# Nanobody mutations against a bacterial isomerase

The nanobody covers a mostly helical surface, with a little adjoining loop, on 5-carboxymethyl-2-hydroxymuconate isomerase from Gammaproteobacteria. All structures here are modelled, and every effect on binding is a computational judgment of the predicted interface, not a measurement.

Target sequence: MPHCILEYSQNLEQEVPPVDILEAIKGACIASAIFSVEDIKLRSVPYKSFITGGQEDAFIHVTLRMLSGRTCEQKKRLSHLVLESLTKFSLKDVSFSVEVCDMDRDTYAKKVIHSE

Starting nanobody: EVQLVESGGGVVQPGGSLRLSCAASGFTFSNHLMKWYRQAAGIERELIAYILTADFINYVDSVKGRFTISRDNSENTMYLQMNSLRAEDTGLYYCARDNFDYEDLDDDGPFELHWGQGTLVTVSS

Here is the predicted structure of the unmutated complex.
């Protein structure tokens, strides 16, 4: 079950709503076919101050934290799908990066609490 | 040798339709993300749409709802159905292959595209 964390330079809000970027990441996670749709959790964090290290004026960095047990092939496919899902926004001078991180399955805990 | 051959371009009136085809050879077609680009005079090539599977299809906003991308992996062919064509859709349409092989992950090559030669679409009033 992935926790997808979108970190981005705040100046990108002038070009694309962050929720649209989250929906693109969600679509890539669905296309990877390694998650149940209801388990995909996404959120974003803007950064007012940043340095990209290159000549780019902006960045998008996506961290996908998931339970351990997927193969390196599955994770590599996932990271490429997420990266490609971002290209539809036709952004210029932006650094894109995606990382896939394992969470320890034996120490992860989750509970959904419904009203009633 | 990787080859991409576009066809189906032509002259059409505004509001009309065209179907483009991209015949692919020299690689495992089903393993690669396939893309359509277009280039109007004096403008850089513009991404239009791409497809990996029936569940991973994306369009840029300017064509969403009017264009439909599809692929037939048994025929090694990608298609672009273009409806409700407008004058601004005029341009040279390119098929492109993402070099990333989604099933052969030993390939560490760069994220580059292999391009077709293009097919001309003219929408004239």
């Amino acid at each position: 079950m992935p926790h997808c964390i979108l970190e981005y330079s705040q100046n990108l809000e002038q070009e694309v709503p962050p929720v649209d970027i989250l929906e693109a990441i969600k679509g890539a996670c669905i296309a990877s076919a390694i998650f149940s749709v209801e388990d995909i959790k996404l959120r974003s964090v803007p950064y007012k101050s940043f340095i990209t290290g290159g000549q780019e004026d902006a960045f998008i960095h996506v961290t996908l934290r998931m339970l351990s047990g997927r193969t390196c092939e599955q994770k590599k496919r996932l990271s490429h799908l997420v990266l490609e899902s971002l290209t539809k926004f036709s952004l210029k001078d932006v650094s894109f990066s995606v990382e896939v991180c394992d969470m320890d399955r034996d120490t992860y805990a989750k509970k959904v609490i419904h009203s009633e | 040798e990787v080859q991409l051959v576009e066809s189906g371009g032509g002259v059409v009136q505004p509001g009309g339709s065209l179907r483009l085809s991209c015949a692919a050879s020299g690689f495992t077609f089903s393993n690669h993300l396939m893309k359509w680009y277009r280039q109007a005079a004096g403008i850089e090539r513009e991404l239009i749409a791409y497809i990996l599977t029936a569940d991973f299809i994306n369009y840029v906003d300017s064509v969403k709802g009017r264009f439909t991308i599809s692929r037939d992996n048994s025929e090694n062919t990608m298609y672009l159905q273009m409806n409700s064509l407008r004058a601004e859709d005029t341009g040279l349409y390119y098929c492109a292959r993402d070099n990333f092989d989604y099933e052969d992950l030993d390939d560490d090559g760069p994220f580059e595209l292999h391009w077709g030669q293009g097919t001309l679409v003219t929408v004239s009033s």

Residues are numbered sequentially along each chain and belong to the nanobody unless marked as the target's. Each candidate is made from, and compared with, the parent sequence, meaning the best design so far.

## 1. Y50H

Can histidine replace tyrosine in CDR2? Y50H is predicted to be strongly deleterious. Y50 hydrogen-bonds to the backbone of target E84, whereas the mutant cannot be placed reliably on the target. The shorter histidine probably cannot reach that backbone.

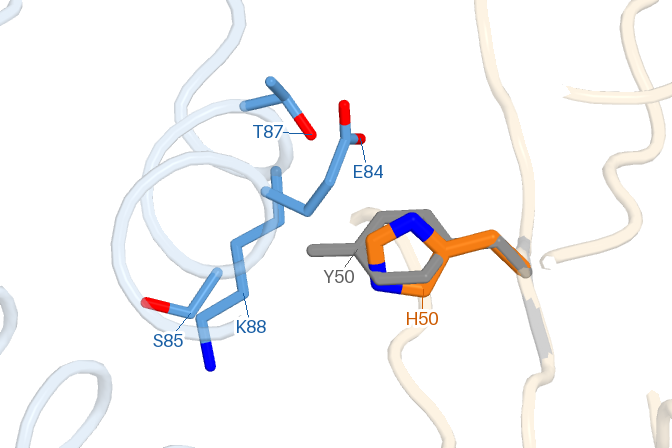
Y50H laid onto the parent's pose, with the old side chain gray, the new one orange, and target E84, S85, T87 and K88 blue. Here and below, any dashes link polar atoms that lie close in one sampled model; the description keeps to bonds found in a majority of the models.

## 2. Y102F

What happens when Y102F removes a hydroxyl from CDR3? Predicted binding is reduced. Y102 lies against target R77, H80 and L81 and hydrogen-bonds to H80. The candidate's placement is uncertain, but since phenylalanine keeps the ring, the missing hydrogen bond is the likely cost.

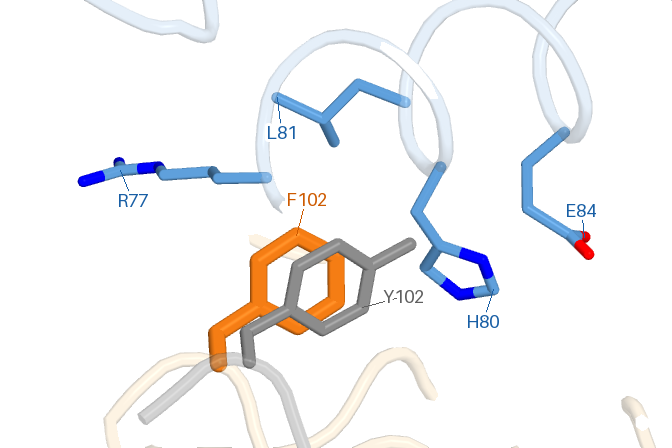
Y102F beside target R77, H80, L81 and E84.

## 3. N58R

How does arginine fare in CDR2? N58R is predicted to weaken binding. N58 rests against target K88 and hydrogen-bonds to it, while the mutant gives no dependable complex. Arginine may lose the small amide's fit, and it brings positive charge near a lysine.

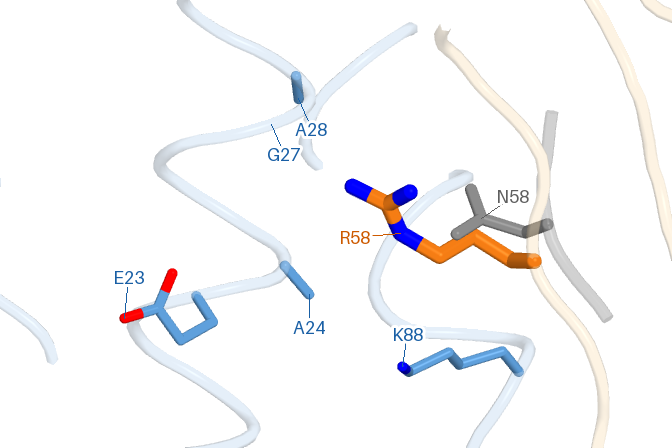
N58R with target E23, A24, G27, A28 and K88.

## 4. H32A

What follows from trimming a CDR1 histidine with H32A? Predicted affinity falls sharply. H32 has no consistent target contact, yet without it the binding position becomes uncertain. The contacts do not explain this, though H32 may support the shape of the loops.

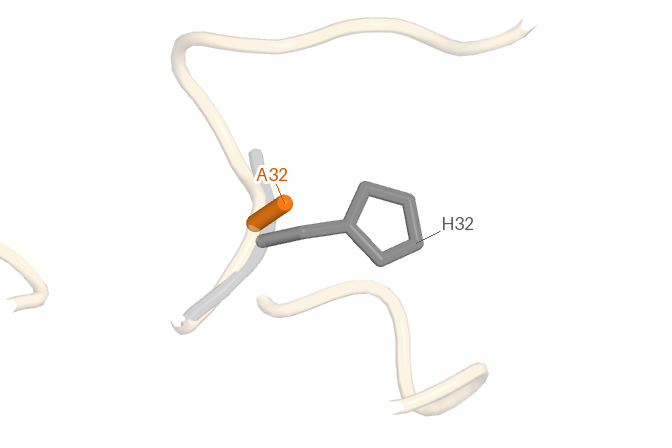
H32A laid onto the parent's pose, with no target residue close enough to draw.

## 5. D55I

How does D55I, an acidic-to-hydrophobic swap in CDR2, affect binding? It is predicted to be beneficial. D55 has no lasting partner, whereas I55 sits against target A31, whose methyl group plausibly suits a nonpolar neighbor. In CDR3, D107 also gains a backbone hydrogen bond to target K76. D55I enters the parent sequence.

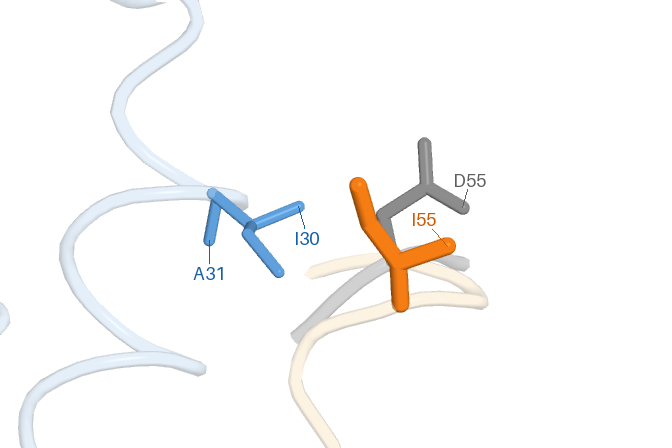
D55I next to target I30 and A31.

## 6. L52I

Are leucine and isoleucine interchangeable at this CDR2 position? The predicted effect of L52I is strongly negative. L52 only grazes target L81, and the mutant has no reliable binding position. So light a contact explains little, but branching nearer the backbone may disturb the loop.

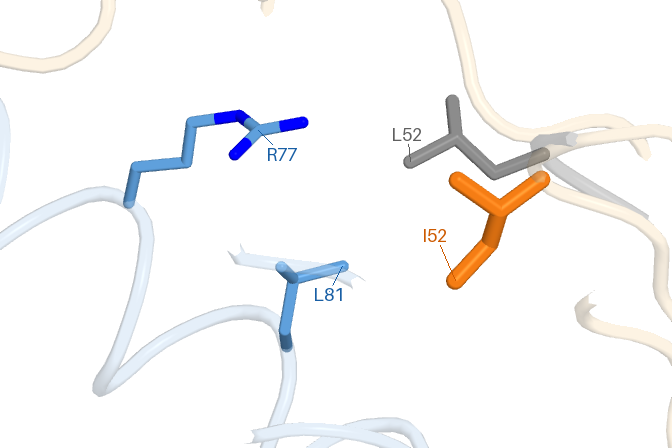
L52I laid onto the parent's pose, near target R77 and L81.

## 7. N58W

What does tryptophan do at position 58 of CDR2? With N58W, predicted binding is greatly reduced. The parent's asparagine hydrogen-bonds to target K88, while this candidate yields no convincing complex. The bulky indole probably cannot reproduce that geometry.

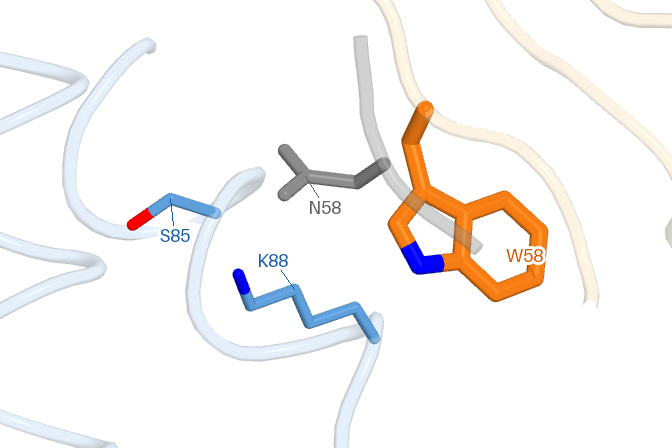
N58W beside target S85 and K88.

## 8. F100Y

What does adding a hydroxyl to a CDR3 ring do? F100Y is predicted to be deleterious. F100 contacts target K76 and H80, but Y100 keeps only H80. The hydroxyl may shift the ring away from the lysine.

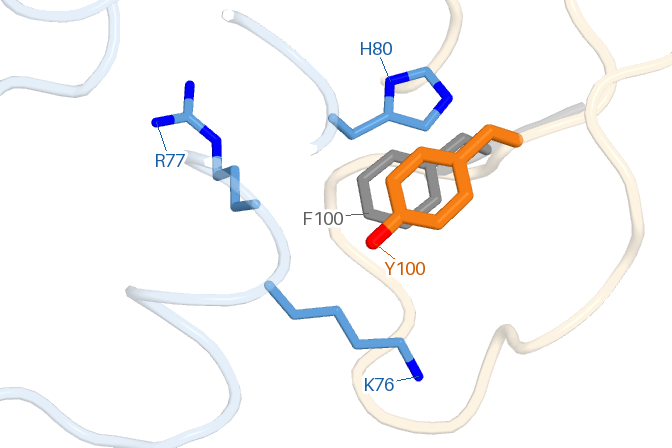
F100Y with target K76, R77 and H80.

## 9. I55D+N58Y

What if CDR2 regains its aspartate and takes a tyrosine? I55D+N58Y is predicted to weaken binding greatly. In the parent sequence, I55 meets target A31 and N58 hydrogen-bonds to target K88. With both replaced, the nanobody's placement becomes doubtful. Earlier candidates suggest that both mutations could contribute, but their shares cannot be separated.

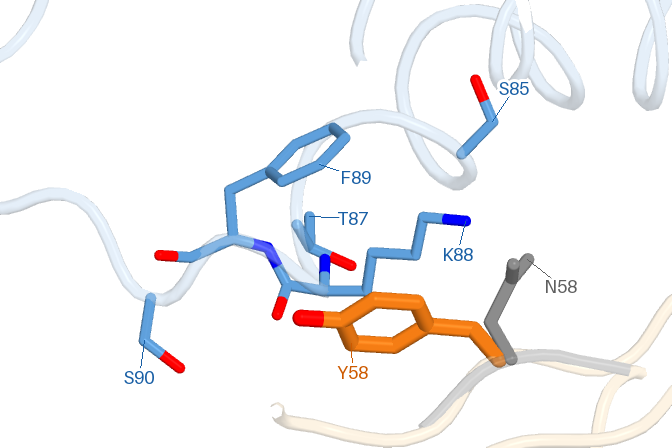
N58Y laid onto the parent's pose, near target S85, T87, K88, F89 and S90.

## 10. K35Y

Can tyrosine stand in for a CDR1 lysine? Predicted affinity falls steeply with K35Y. K35 forms a salt bridge with target E84, and the mutant cannot be positioned with confidence. Losing the charge pair is the likely cause, especially as the nanobody's acidic D98 also lies near that glutamate.

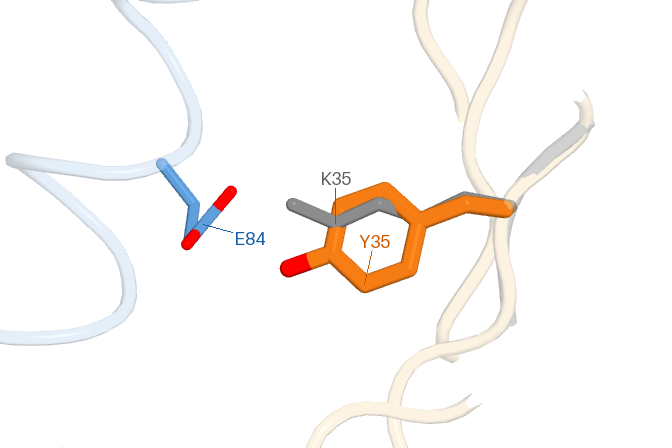
K35Y laid onto the parent's pose, beside target E84.

## 11. L33I+F111W

What comes of pairing L33I in CDR1 with F111W in CDR3? Predicted binding is improved. I33 touches target E84 as L33 does, while W111 gives up F111's steady contacts with target H80 and L83. L105 gains a backbone hydrogen bond to target K76, and framework L47 loses contact with target T87. These shifts do not clearly explain the gain, and neither mutation can take sole credit. Both are carried forward.

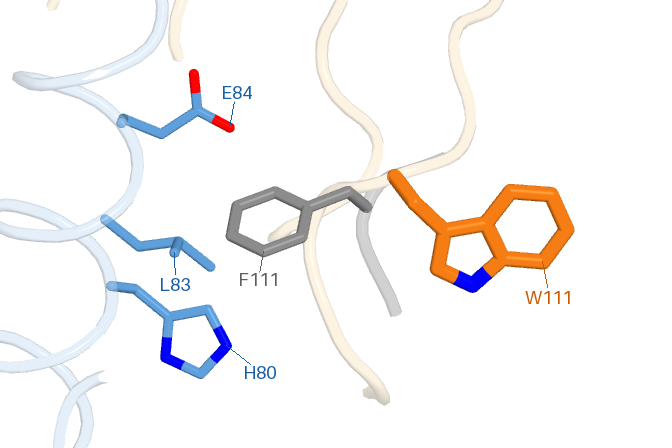
F111W with target H80, L83 and E84.

## 12. T53N

Does exchanging polar residues in CDR2 matter? T53N is predicted to be neutral. T53 has no regular partner, N53 only brushes target R77, and L47 regains contact with target T87. These additions seem to count for little, and the parent sequence keeps T53.

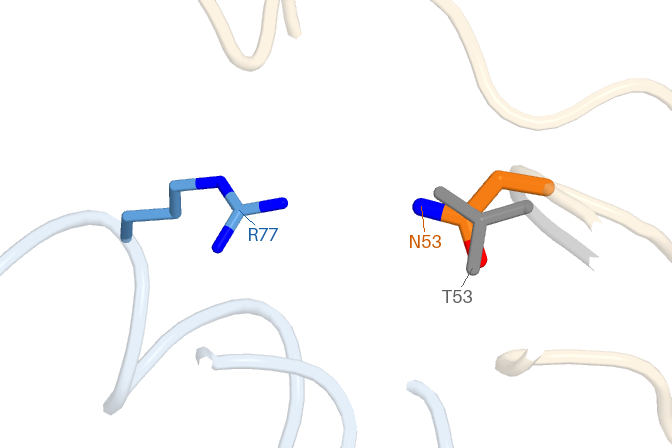
T53N near target R77.

## 13. D107Y

How does an aromatic ring compare with an acid in CDR3? D107Y is predicted to strengthen binding greatly. D107 skims target K76, whereas Y107 lightly touches target H80, and E103 loses its salt bridge with target R77. The contacts do not account for so large a gain, although the loop may settle more favorably. D107Y joins the parent sequence.

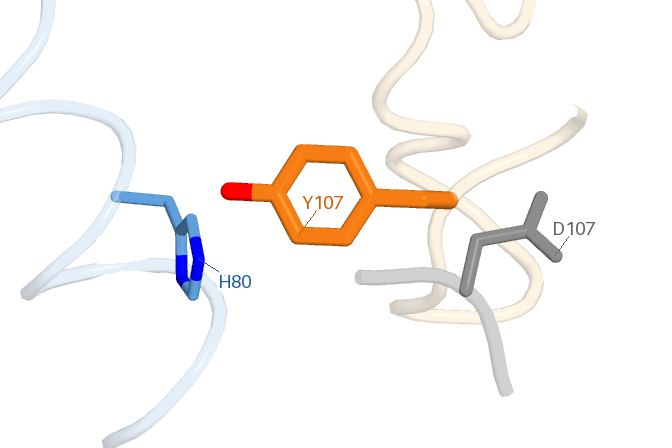
D107Y near target H80, with the old nanobody laid onto the new pose.

## 14. K35V+N58V

What do valines in CDR1 and CDR2 do together? K35V+N58V is predicted to be highly deleterious. Valine side chains can supply neither K35's salt bridge to target E84 nor N58's hydrogen bond to target K88, and no trustworthy complex emerges. Either loss, or both, could be responsible.

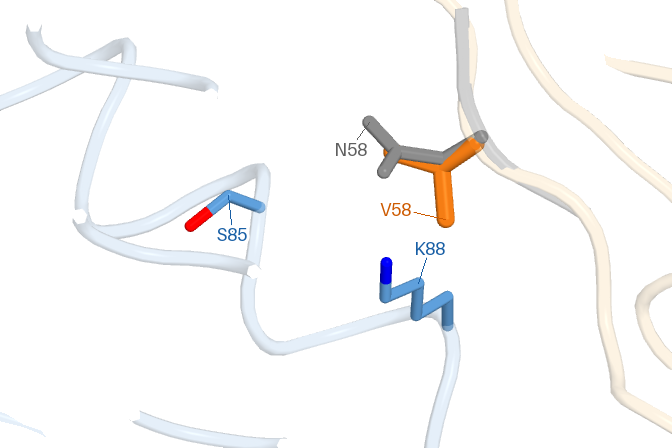
N58V laid onto the parent's pose, beside target S85 and K88.

## 15. Y102F

How does Y102F behave in the current CDR3? Predicted binding is greatly reduced. F102 contacts target R77, H80 and L81 but lacks Y102's hydrogen bond to the H80 backbone. L105 also loses its packing against target K76 and R77.

Meanwhile, E103 recovers its salt bridge to target R77, Y107 gains a backbone hydrogen bond to target K76, and W111 meets target H80. These gains apparently do not compensate, again suggesting that the hydroxyl matters.

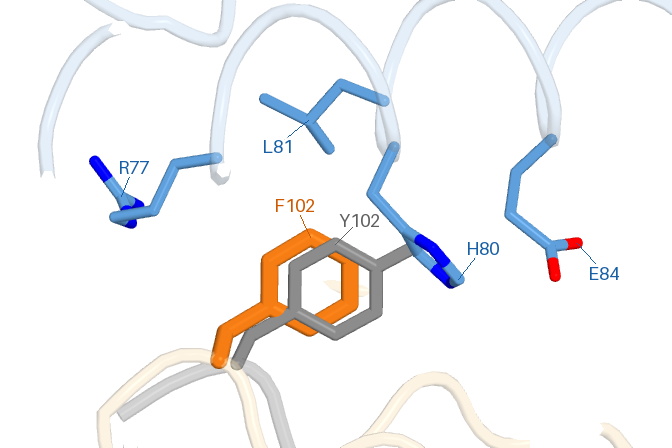
Y102F among target R77, H80, L81 and E84.

## 16. I55L+Y59N

What is the effect of the CDR2 pair I55L+Y59N? Predicted affinity falls sharply. L55 still meets target A31, and N59, like Y59, just reaches target K88. The contacts leave the drop unexplained, and neither mutation is tested alone.

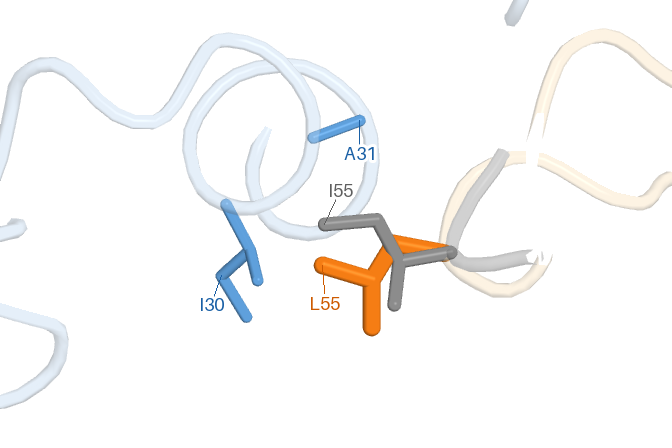
I55L beside target I30 and A31.

## 17. D104N

What happens when D104N turns a CDR3 acid into an amide? Predicted binding is essentially unchanged. Neither residue makes a steady target contact, so this charge probably matters little. The parent sequence keeps D104.

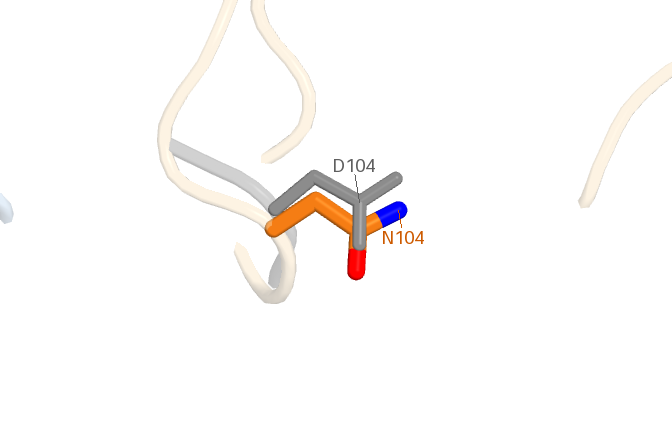
D104N, with no target residue near enough to draw.

## What the predictions favor

The best design carries L33I+D55I+D107Y+F111W. Its interface is modelled confidently, and its predicted binding is greatly improved over the start.

Final nanobody: EVQLVESGGGVVQPGGSLRLSCAASGFTFSNHIMKWYRQAAGIERELIAYILTAIFINYVDSVKGRFTISRDNSENTMYLQMNSLRAEDTGLYYCARDNFDYEDLDYDGPWELHWGQGTLVTVSS

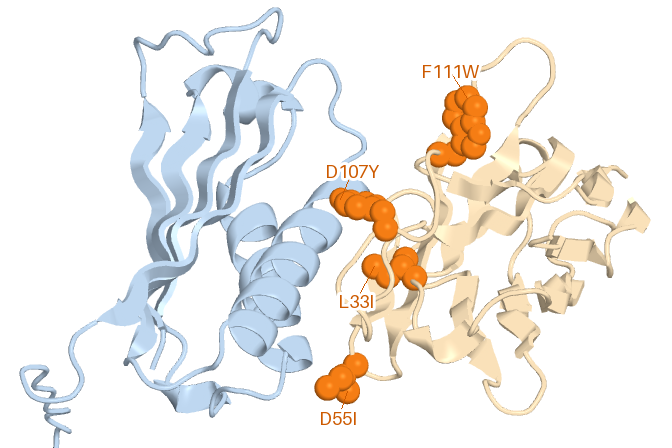
The final complex, with the target pale blue, the nanobody pale orange, and side chains that differ from the start as orange spheres.

The predictions favor specific polar partners along the target's helix: positive K35 for target E84, Y50 for the backbone around it, the compact amide of N58 for target K88, and the hydroxyl of Y102 for target H80.

Nonpolar side chains complete the interface. I55 covers target A31, F56 spans target A28, A31, L81, E84 and S85, F100 meets target K76 and H80, and L105 lies along target E73, K76 and R77. Tyrosine at 107 and the I33 and W111 pair are also favored, for less evident reasons.

The predictions argue against removing those polar groups, enlarging residue 58 or adding a hydroxyl to F100. They also favor keeping H32 and L52, and avoiding I55L+Y59N, since having few contacts does not make a position safe to change.